The target is a GrpB family protein.

Target sequence: MKSDIITIEAYNPKWKESFQQLKEVIGSKLGDLILRVEHVGSTSVEGLSAKPLIDLDVVIPNRKVLPEVIEKLSEIGYLHVGDQGIKGREAFKRANSAVPLDEKHTMWMAHHLYVCTEDNEELKRHLAFRDYLRANPDTCLAYEKLKHELAGTSPDRDAYTDGKEAFVLSILQKALK

Starting minibinder: MKRKSMDDDGFGDTDEEMIELFERQLKYIFEKIKEFAKEGKLDSEEGLRAQRAFGVLLASFVEFIIEYEKRRKEDKKKQ

The two are predicted to dock like this:
């Protein structure tokens, strides 16, 4: 089925700008409930070709604040999915580009929102992966080439994601040693 | 189960999956509103927040359904 076209684009500096605007709206809404908002995934690595999709990790001090965070995110249009089998990481989805709802009626770049506790192992892996690619241009280039090859040959997004798994794990092993 | 969190593109929810998410979240918030009503706390900060969240998500669900109908009609014209 060809419903999932995987498009890899050259790094766009507007991705960083879009993240900052998202961080401002989300951070303002959540206030003191959260510690910070992190830009993760491929669009957080300057110079790396990627799907134009922002990944955000909202960092909370512990799970006690999570019910209020979920509710405040609902007030700006985010739908809580659950942890999707990844303990300590809660996923959120959007129905359209108007989310998060703001006073300016902004239409936002595509993004995924996650909420992770500060001590969460998955958060650590997100940051380590990002930081390793930022610090290792040859590895970043290799990853970019792999993504282009997989985008041209994968029948769907699951196959694309699966094809990256060994490379991602090898980076994590190096980054977390 | 496969781990997809690292650089997971997460793209591809169907319209039916989105409807299920809306229904689940709206139901959850509605039950909280009912509990606040039973406790006399609808005008509390928590109670008002739940009501605002319900209102926002309900409006978003209506907009989603409108767009879903447009896509369905466009698909029928292509047949």
């Amino acid at each position: 089925m060809k419903s999932d076209i995987i498009t890899i684009e050259a790094y766009n500096p507007k991705w960083k700008e879009s993240f900052q605007q998202l961080k401002e709206v989300i951070g303002s809404k959540l206030g003191d409930l959260i510690l910070r908002v992190e830009h993760v995934g491929s669009t957080s690595v300057e110079g790396l070709s990627a799907k134009p999709l922002i990944d955000l990790d909202v960092v909370i001090p512990n799970r006690k604040v999570l019910p209020e965070v979920i509710e405040k995110l609902s007030e700006i249009g985010y739908l809580h999915v659950g942890d999707q089998g990844i303990k300590g990481r809660e996923a959120f989805k959007r129905a359209n580009s108007a989310v998060p709802l703001d006073e300016k009626h902004t239409m936002w770049m595509a993004h995924h929102l996650y909420v992770c506790t500060e001590d969460n192992e998955e958060l650590k892996r997100h940051l380590a992966f990002r930081d390793y690619l930022r610090a290792n241009p040859d590895t970043c280039l290799a990853y970019e080439k792999l993504k282009h090859e997989l985008a041209g040959t994968s029948p769907d997004r699951d196959a694309y994601t699966d094809g990256k798994e060994a490379f991602v794990l090898s980076i994590l092993q190096k980054a977390l040693k | 189960m496969k781990r997809k969190s690292m650089d997971d593109d997460g793209f591809g929810d169907t319209d039916e999956e989105m409807i299920e998410l809306f229904e689940r979240q709206l139901k959850y918030i509605f039950e909280k509103i009912k509990e606040f009503a039973k406790e006399g706390k609808l005008d509390s900060e928590e109670g008002l927040r739940a009501q605002r969240a319900f209102g926002v998500l309900l409006a978003s669900f209506v907009e989603f359904i409108i767009e879903y109908e447009k896509r369905r009609k466009e698909d029928k014209k292509k047949q």

All structures and binding outcomes here are predictions from computed models of the complex, not measurements.

## Round 1: R49H

R49, on the binder's second helix, lies against target E68, E71 and K72 and forms salt bridges with the glutamates. Is predicted binding impaired by R49H?

Yes, severely, and the starting design remains the current lead. The variant cannot be placed reliably on the target. Histidine, short and mostly uncharged, probably cannot sustain the salt bridges.

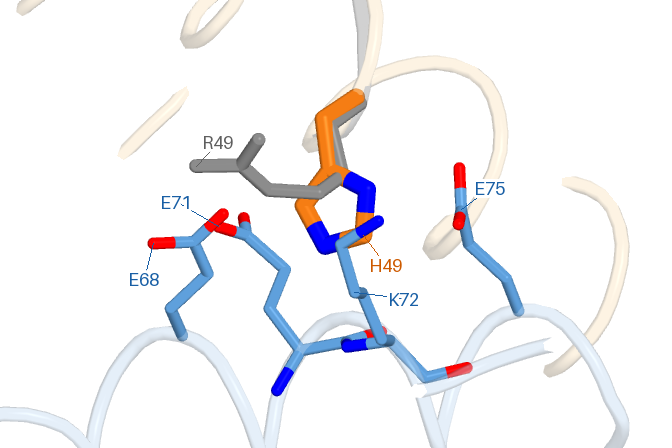
R49H overlaid on the earlier pose, with the old side chain gray, the new one orange, and target E68, E71, K72 and E75 blue. Only one of the repeated predictions is pictured each time, with dashes for its possible hydrogen bonds; only those that persist from model to model count as bonds in the text.

## Round 2: D13F

Binder loop residue D13 forms a salt bridge with target K93. Is predicted binding enhanced by D13F?

No, it is essentially unaltered, and the change is set aside. F13 rests against target V81 and K93, while binder V56 gains contact with target L101. Nonpolar packing may roughly repay the lost charge pair.

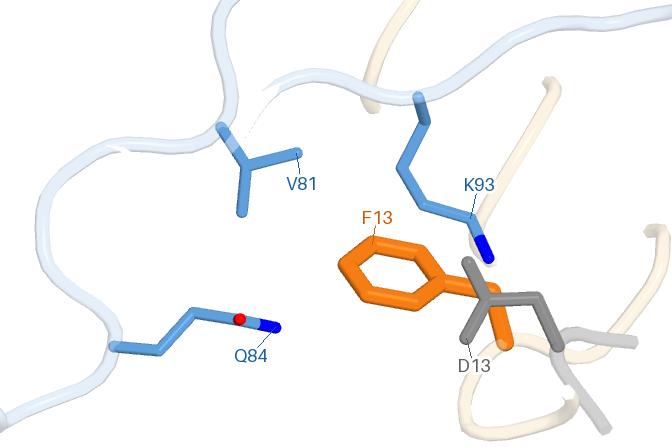
D13F beside target V81, Q84 and K93.

## Round 3: R3E+R24V

Binder loop residue R3 has no stable partner, while R24, on the first helix, hydrogen-bonds to the backbone of target V81. Is predicted binding diminished in the R3E+R24V variant?

No, it is about the same, so the current lead stays. E3 forms a salt bridge with target R125, V24 makes no lasting contact, and binder R52 loses its packing against target E75. Gains and losses may cancel.

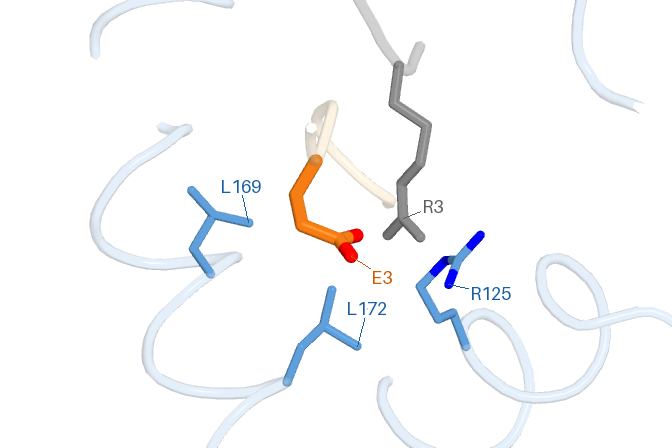
R3E near target R125, L169 and L172, with the old binder overlaid on the new pose.

## Round 4: K2Q

K2, in the binder's opening loop, has no consistent contact with the target. Is predicted binding impaired by K2Q?

Yes, it is impaired, so K2 stays. The variant's placement is uncertain, and the contacts do not explain the loss.

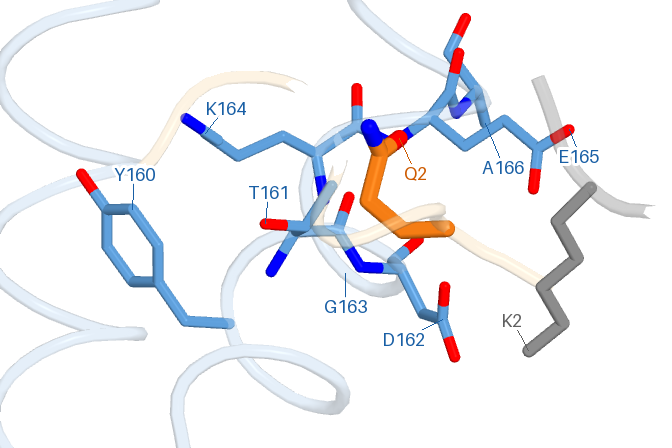
K2Q overlaid on the earlier pose, near target residues Y160 through A166.

## Round 5: E46Y+R52H

On the binder's second helix, E46 grazes target E71, and R52 forms a salt bridge with target E75. Is predicted binding enhanced by E46Y+R52H?

No, it is greatly diminished, and both changes are dropped. No dependable pose emerges. Losing the charge pair with E75 is a plausible cause, but the bulky tyrosine could also contribute.

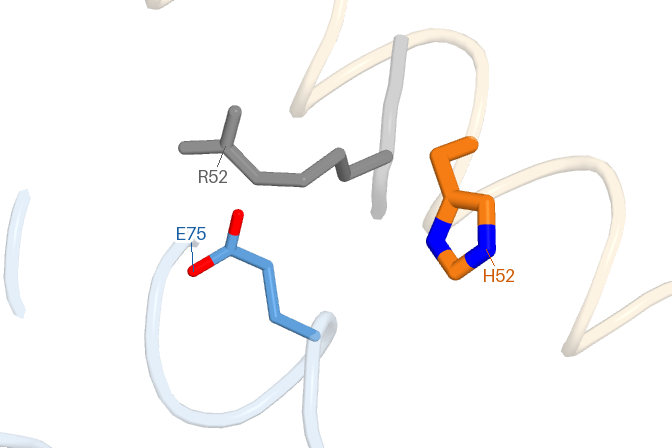
R52H overlaid on the earlier pose, beside target E75.

## Round 6: L21V

L21, on the binder's first helix, nestles against target V81 and K93. Is modelled binding diminished in the L21V variant?

Yes, it is diminished, and leucine stays. The model gives no clear placement. Valine is still hydrophobic, but its shorter reach and weaker preference for helices may suit this site less well.

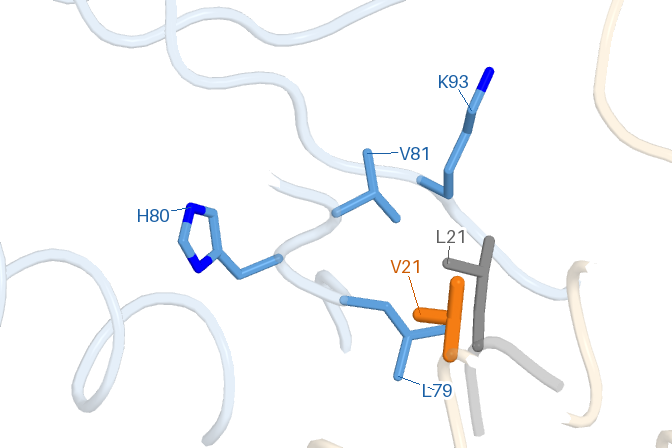
L21V beside target L79, H80, V81 and K93.

## Round 7: R49K

Binder R49 pairs with target E68 and E71, and lysine carries the same charge. Is predicted binding impaired by R49K?

Yes, severely, so arginine stays. As with histidine, the pose is unresolved. Charge alone seems insufficient: arginine's length and broad, hydrogen-bonding guanidinium group may be needed to span these glutamates.

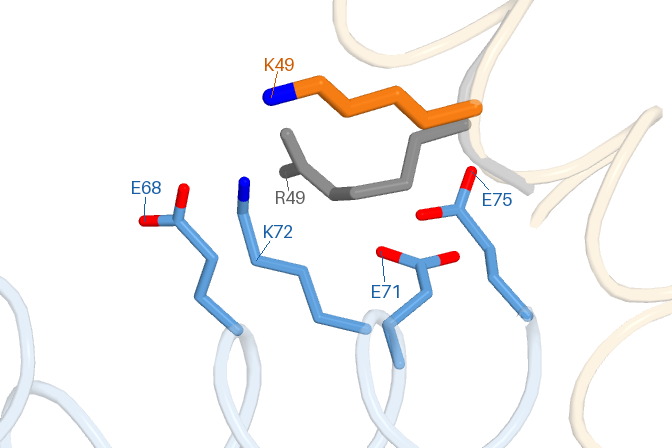
R49K overlaid on the earlier pose, with target E68, E71, K72 and E75.

## Round 8: K2R+M6D

In the binder's loop, K2 lacks a regular partner, while M6 sits against target R125, H126, F129, V168 and L172. Is predicted binding enhanced by K2R+M6D?

No, it is diminished, and neither change is kept. The variant has no trustworthy pose. Aspartate probably suits methionine's partly hydrophobic site poorly, although round 4 suggests that replacing K2 can also carry a cost.

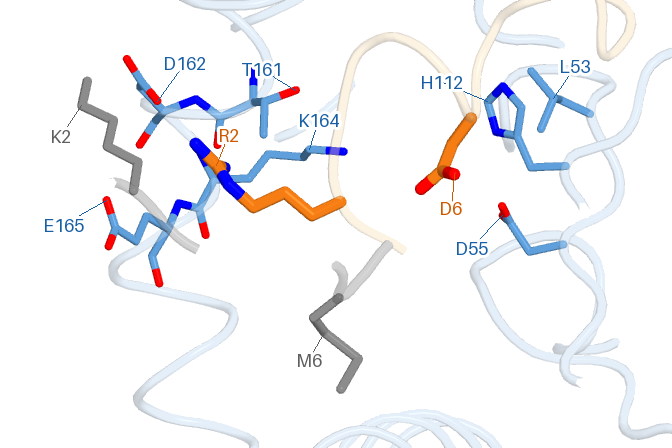
K2R+M6D overlaid on the earlier pose, near target residues including L53, D55, H112 and K164.

## Round 9: S60L

S60, a small polar residue on the binder's second helix, makes no sustained contact with the target. Is predicted binding diminished in the S60L variant?

No, it is greatly enhanced, and this variant becomes the current lead. L60 packs against target G77 and V99. Leucine probably covers surface that serine cannot reach, extending the nonpolar patch around binder L57, and it also favors a helix.

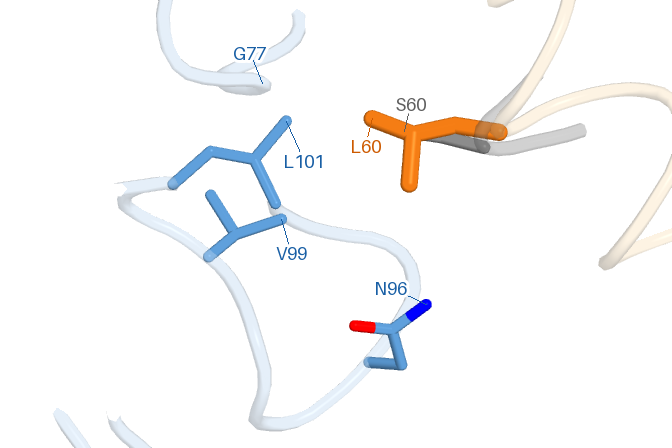
S60L beside target G77, N96, V99 and L101.

## Round 10: A53R

A53, on the binder's second helix, sits against target S74. Is predicted binding impaired by A53R?

Yes, it is impaired, and alanine stays. R53 hydrogen-bonds to target S74 and touches E71 and E75, while binder Q25 gains a bond to the target's H80 backbone. However, salt bridges from binder K32 to target E71 and from binder R49 to target E68 disappear. The large side chain may crowd an established charge network.

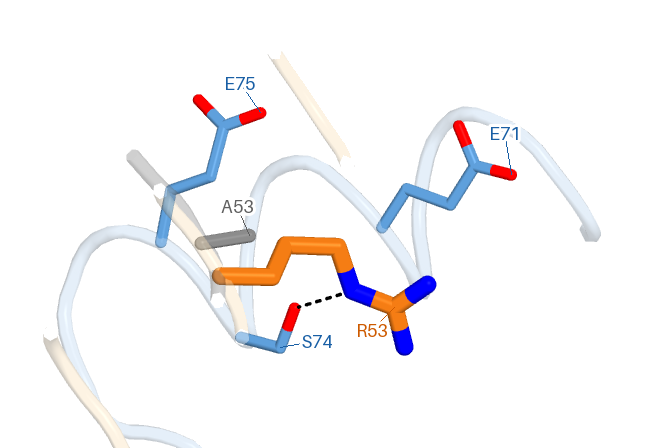
A53R beside target E71, S74 and E75.

## Round 11: K4R+L57F

Binder loop residue K4 has no stable contact, while L57, on the second helix, fits against target S74, G77 and L79. Is predicted binding enhanced by K4R+L57F?

No, it is sharply diminished, and both changes are dropped. No reliable pose is found. A rigid aromatic ring may be too bulky for leucine's site, though its effect cannot be separated from that of K4R.

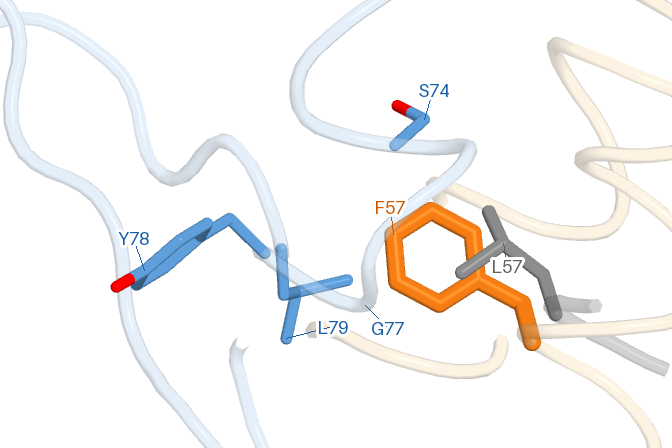
L57F beside target S74, G77, Y78 and L79.

## Round 12: D9T

In the current lead, binder loop residue D9 only brushes target K51, L53 and R157. Is predicted binding diminished in the D9T variant?

No, it is about the same, and D9 stays. The T9 backbone hydrogen-bonds to target R94, and binder Q25 gains a bond to the target's H80 backbone. In this arrangement, the aspartate side chain apparently contributes little.

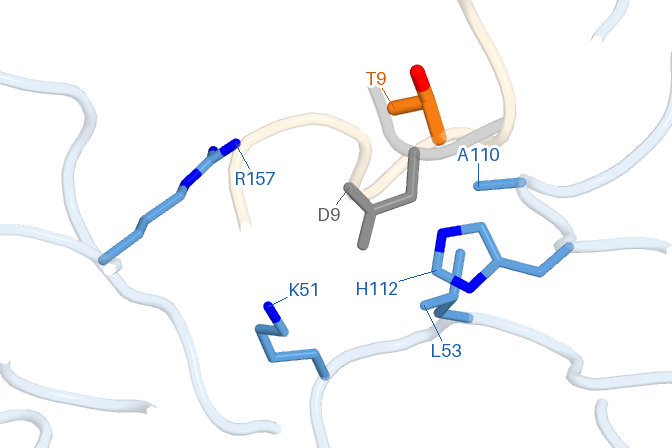
D9T with target K51, L53, A110, H112 and R157.

## Round 13: D7V+F11W

Neither D7 nor F11 in the current lead's loop holds a steady contact with the target. Is predicted binding impaired by D7V+F11W?

Not at all; it is enhanced, and both changes join S60L in the current lead. The pose shifts, placing V7 against target A95, N96 and S97, and W11 against target K93, H112 and Y114. Binder D9 gains a salt bridge with target R94 and a hydrogen bond to the H111 backbone. The new packing may anchor the loop, but neither change can be credited alone.

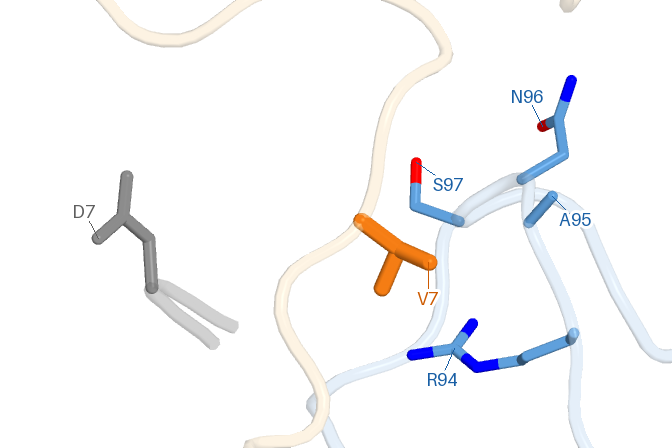
D7V near target R94, A95, N96 and S97, with the old binder overlaid on the new pose.

## Round 14: G10N+E63S

Binder loop residue G10 lightly touches target H112 and R157, while E63, on the second helix, hydrogen-bonds to target N96. Is predicted binding enhanced by G10N+E63S?

No, it is greatly diminished, and neither change is kept. In a shifted pose, N10 hydrogen-bonds to target K51 and D55 and contacts H112, but S63 has no stable partner. Binder V7 loses its packing against target A95 and N96, as does D9 against target R94. Losing glycine's flexibility, the E63 bond, or both could be responsible.

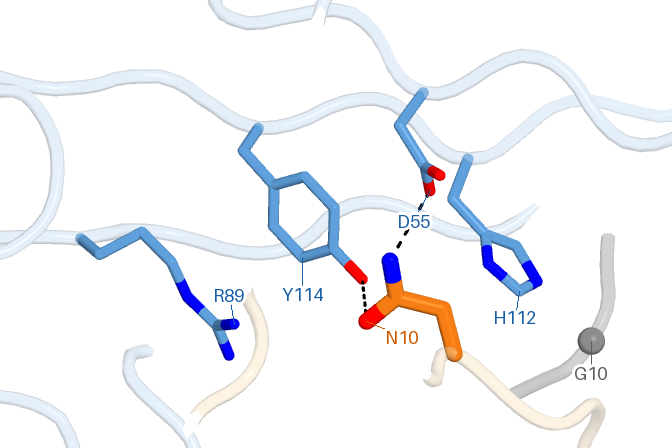
G10N near target D55, R89, H112 and Y114, with the old binder overlaid on the new pose.

## Round 15: K4A+D9I

Binder K4 remains unengaged, while D9 now forms a salt bridge with target R94, touches A110 and hydrogen-bonds with H111 and H112. Is predicted binding diminished in the K4A+D9I variant?

Yes, greatly, so the current lead stands. The pose shifts: A4 meets target I86, and I9 merely skims target H112 and T161. Binder V7 leaves target A95 and N96, W11 leaves target K93, and binder D8 approaches the like-charged target D55. D9 probably matters more in this loop arrangement than in round 12, although isoleucine differs from threonine and K4A may share the blame.

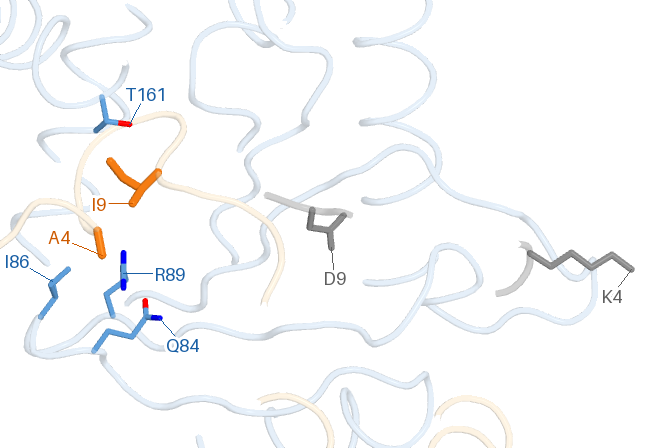
K4A+D9I near target Q84, I86, R89 and T161, with the old binder overlaid on the new pose.

## Round 16: Q25N

Q25, on the binder's first helix, lies against target L79 and H80 and hydrogen-bonds to the H80 backbone. Is predicted binding impaired by Q25N?

No, it is enhanced, and the change is kept. N25 retains the L79 contact and the hydrogen bond but no longer packs against H80. The shorter amide may make that bond with less loss of freedom, though the contacts alone do not explain the gain.

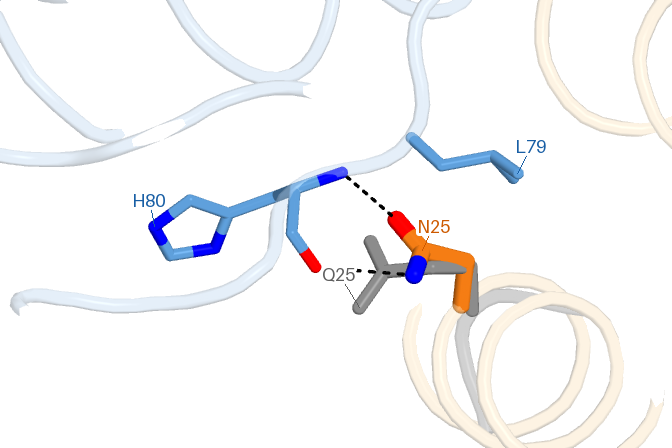
Q25N beside target L79 and H80.

## What the predictions favor

The best design overall carries D7V+F11W+Q25N+S60L and is predicted to bind far better than the start, with a confidently modelled interface.

Final sequence: MKRKSMVDDGWGDTDEEMIELFERNLKYIFEKIKEFAKEGKLDSEEGLRAQRAFGVLLALFVEFIIEYEKRRKEDKKKQ

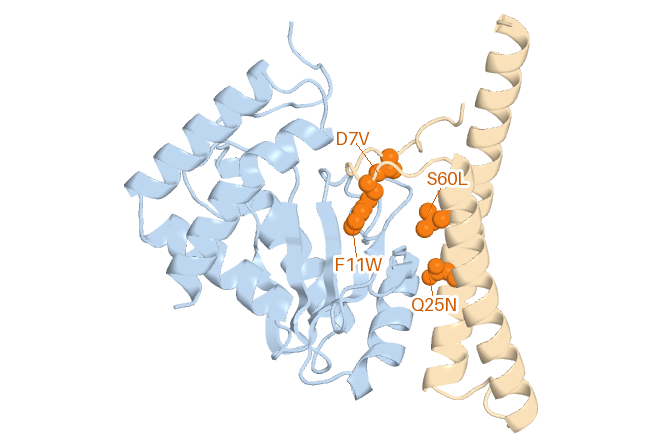
The final complex, with the target pale blue, the binder pale orange and the changed side chains as orange spheres.

The predictions favor positive side chains at binder positions 32, 49 and 52, facing target E68, E71 and E75, with arginine specifically at 49. Beside them, they favor leucines at 21, 57 and 60 covering the target surface around G77, L79 and V81, and a short amide at 25 bonding to the target's H80 backbone.

In the binder's loop, the favored combination is hydrophobic V7 and W11 flanking D9 and G10, with the aspartate paired to target R94. Nearby, binder E63 hydrogen-bonds to target N96.

The predictions argue against shortening binder L21, replacing R49 with histidine or lysine, or putting arginine at 53. Paired changes also caution, less conclusively, against an aromatic ring at 57 and against giving up R52, E63, G10 or the engaged D9.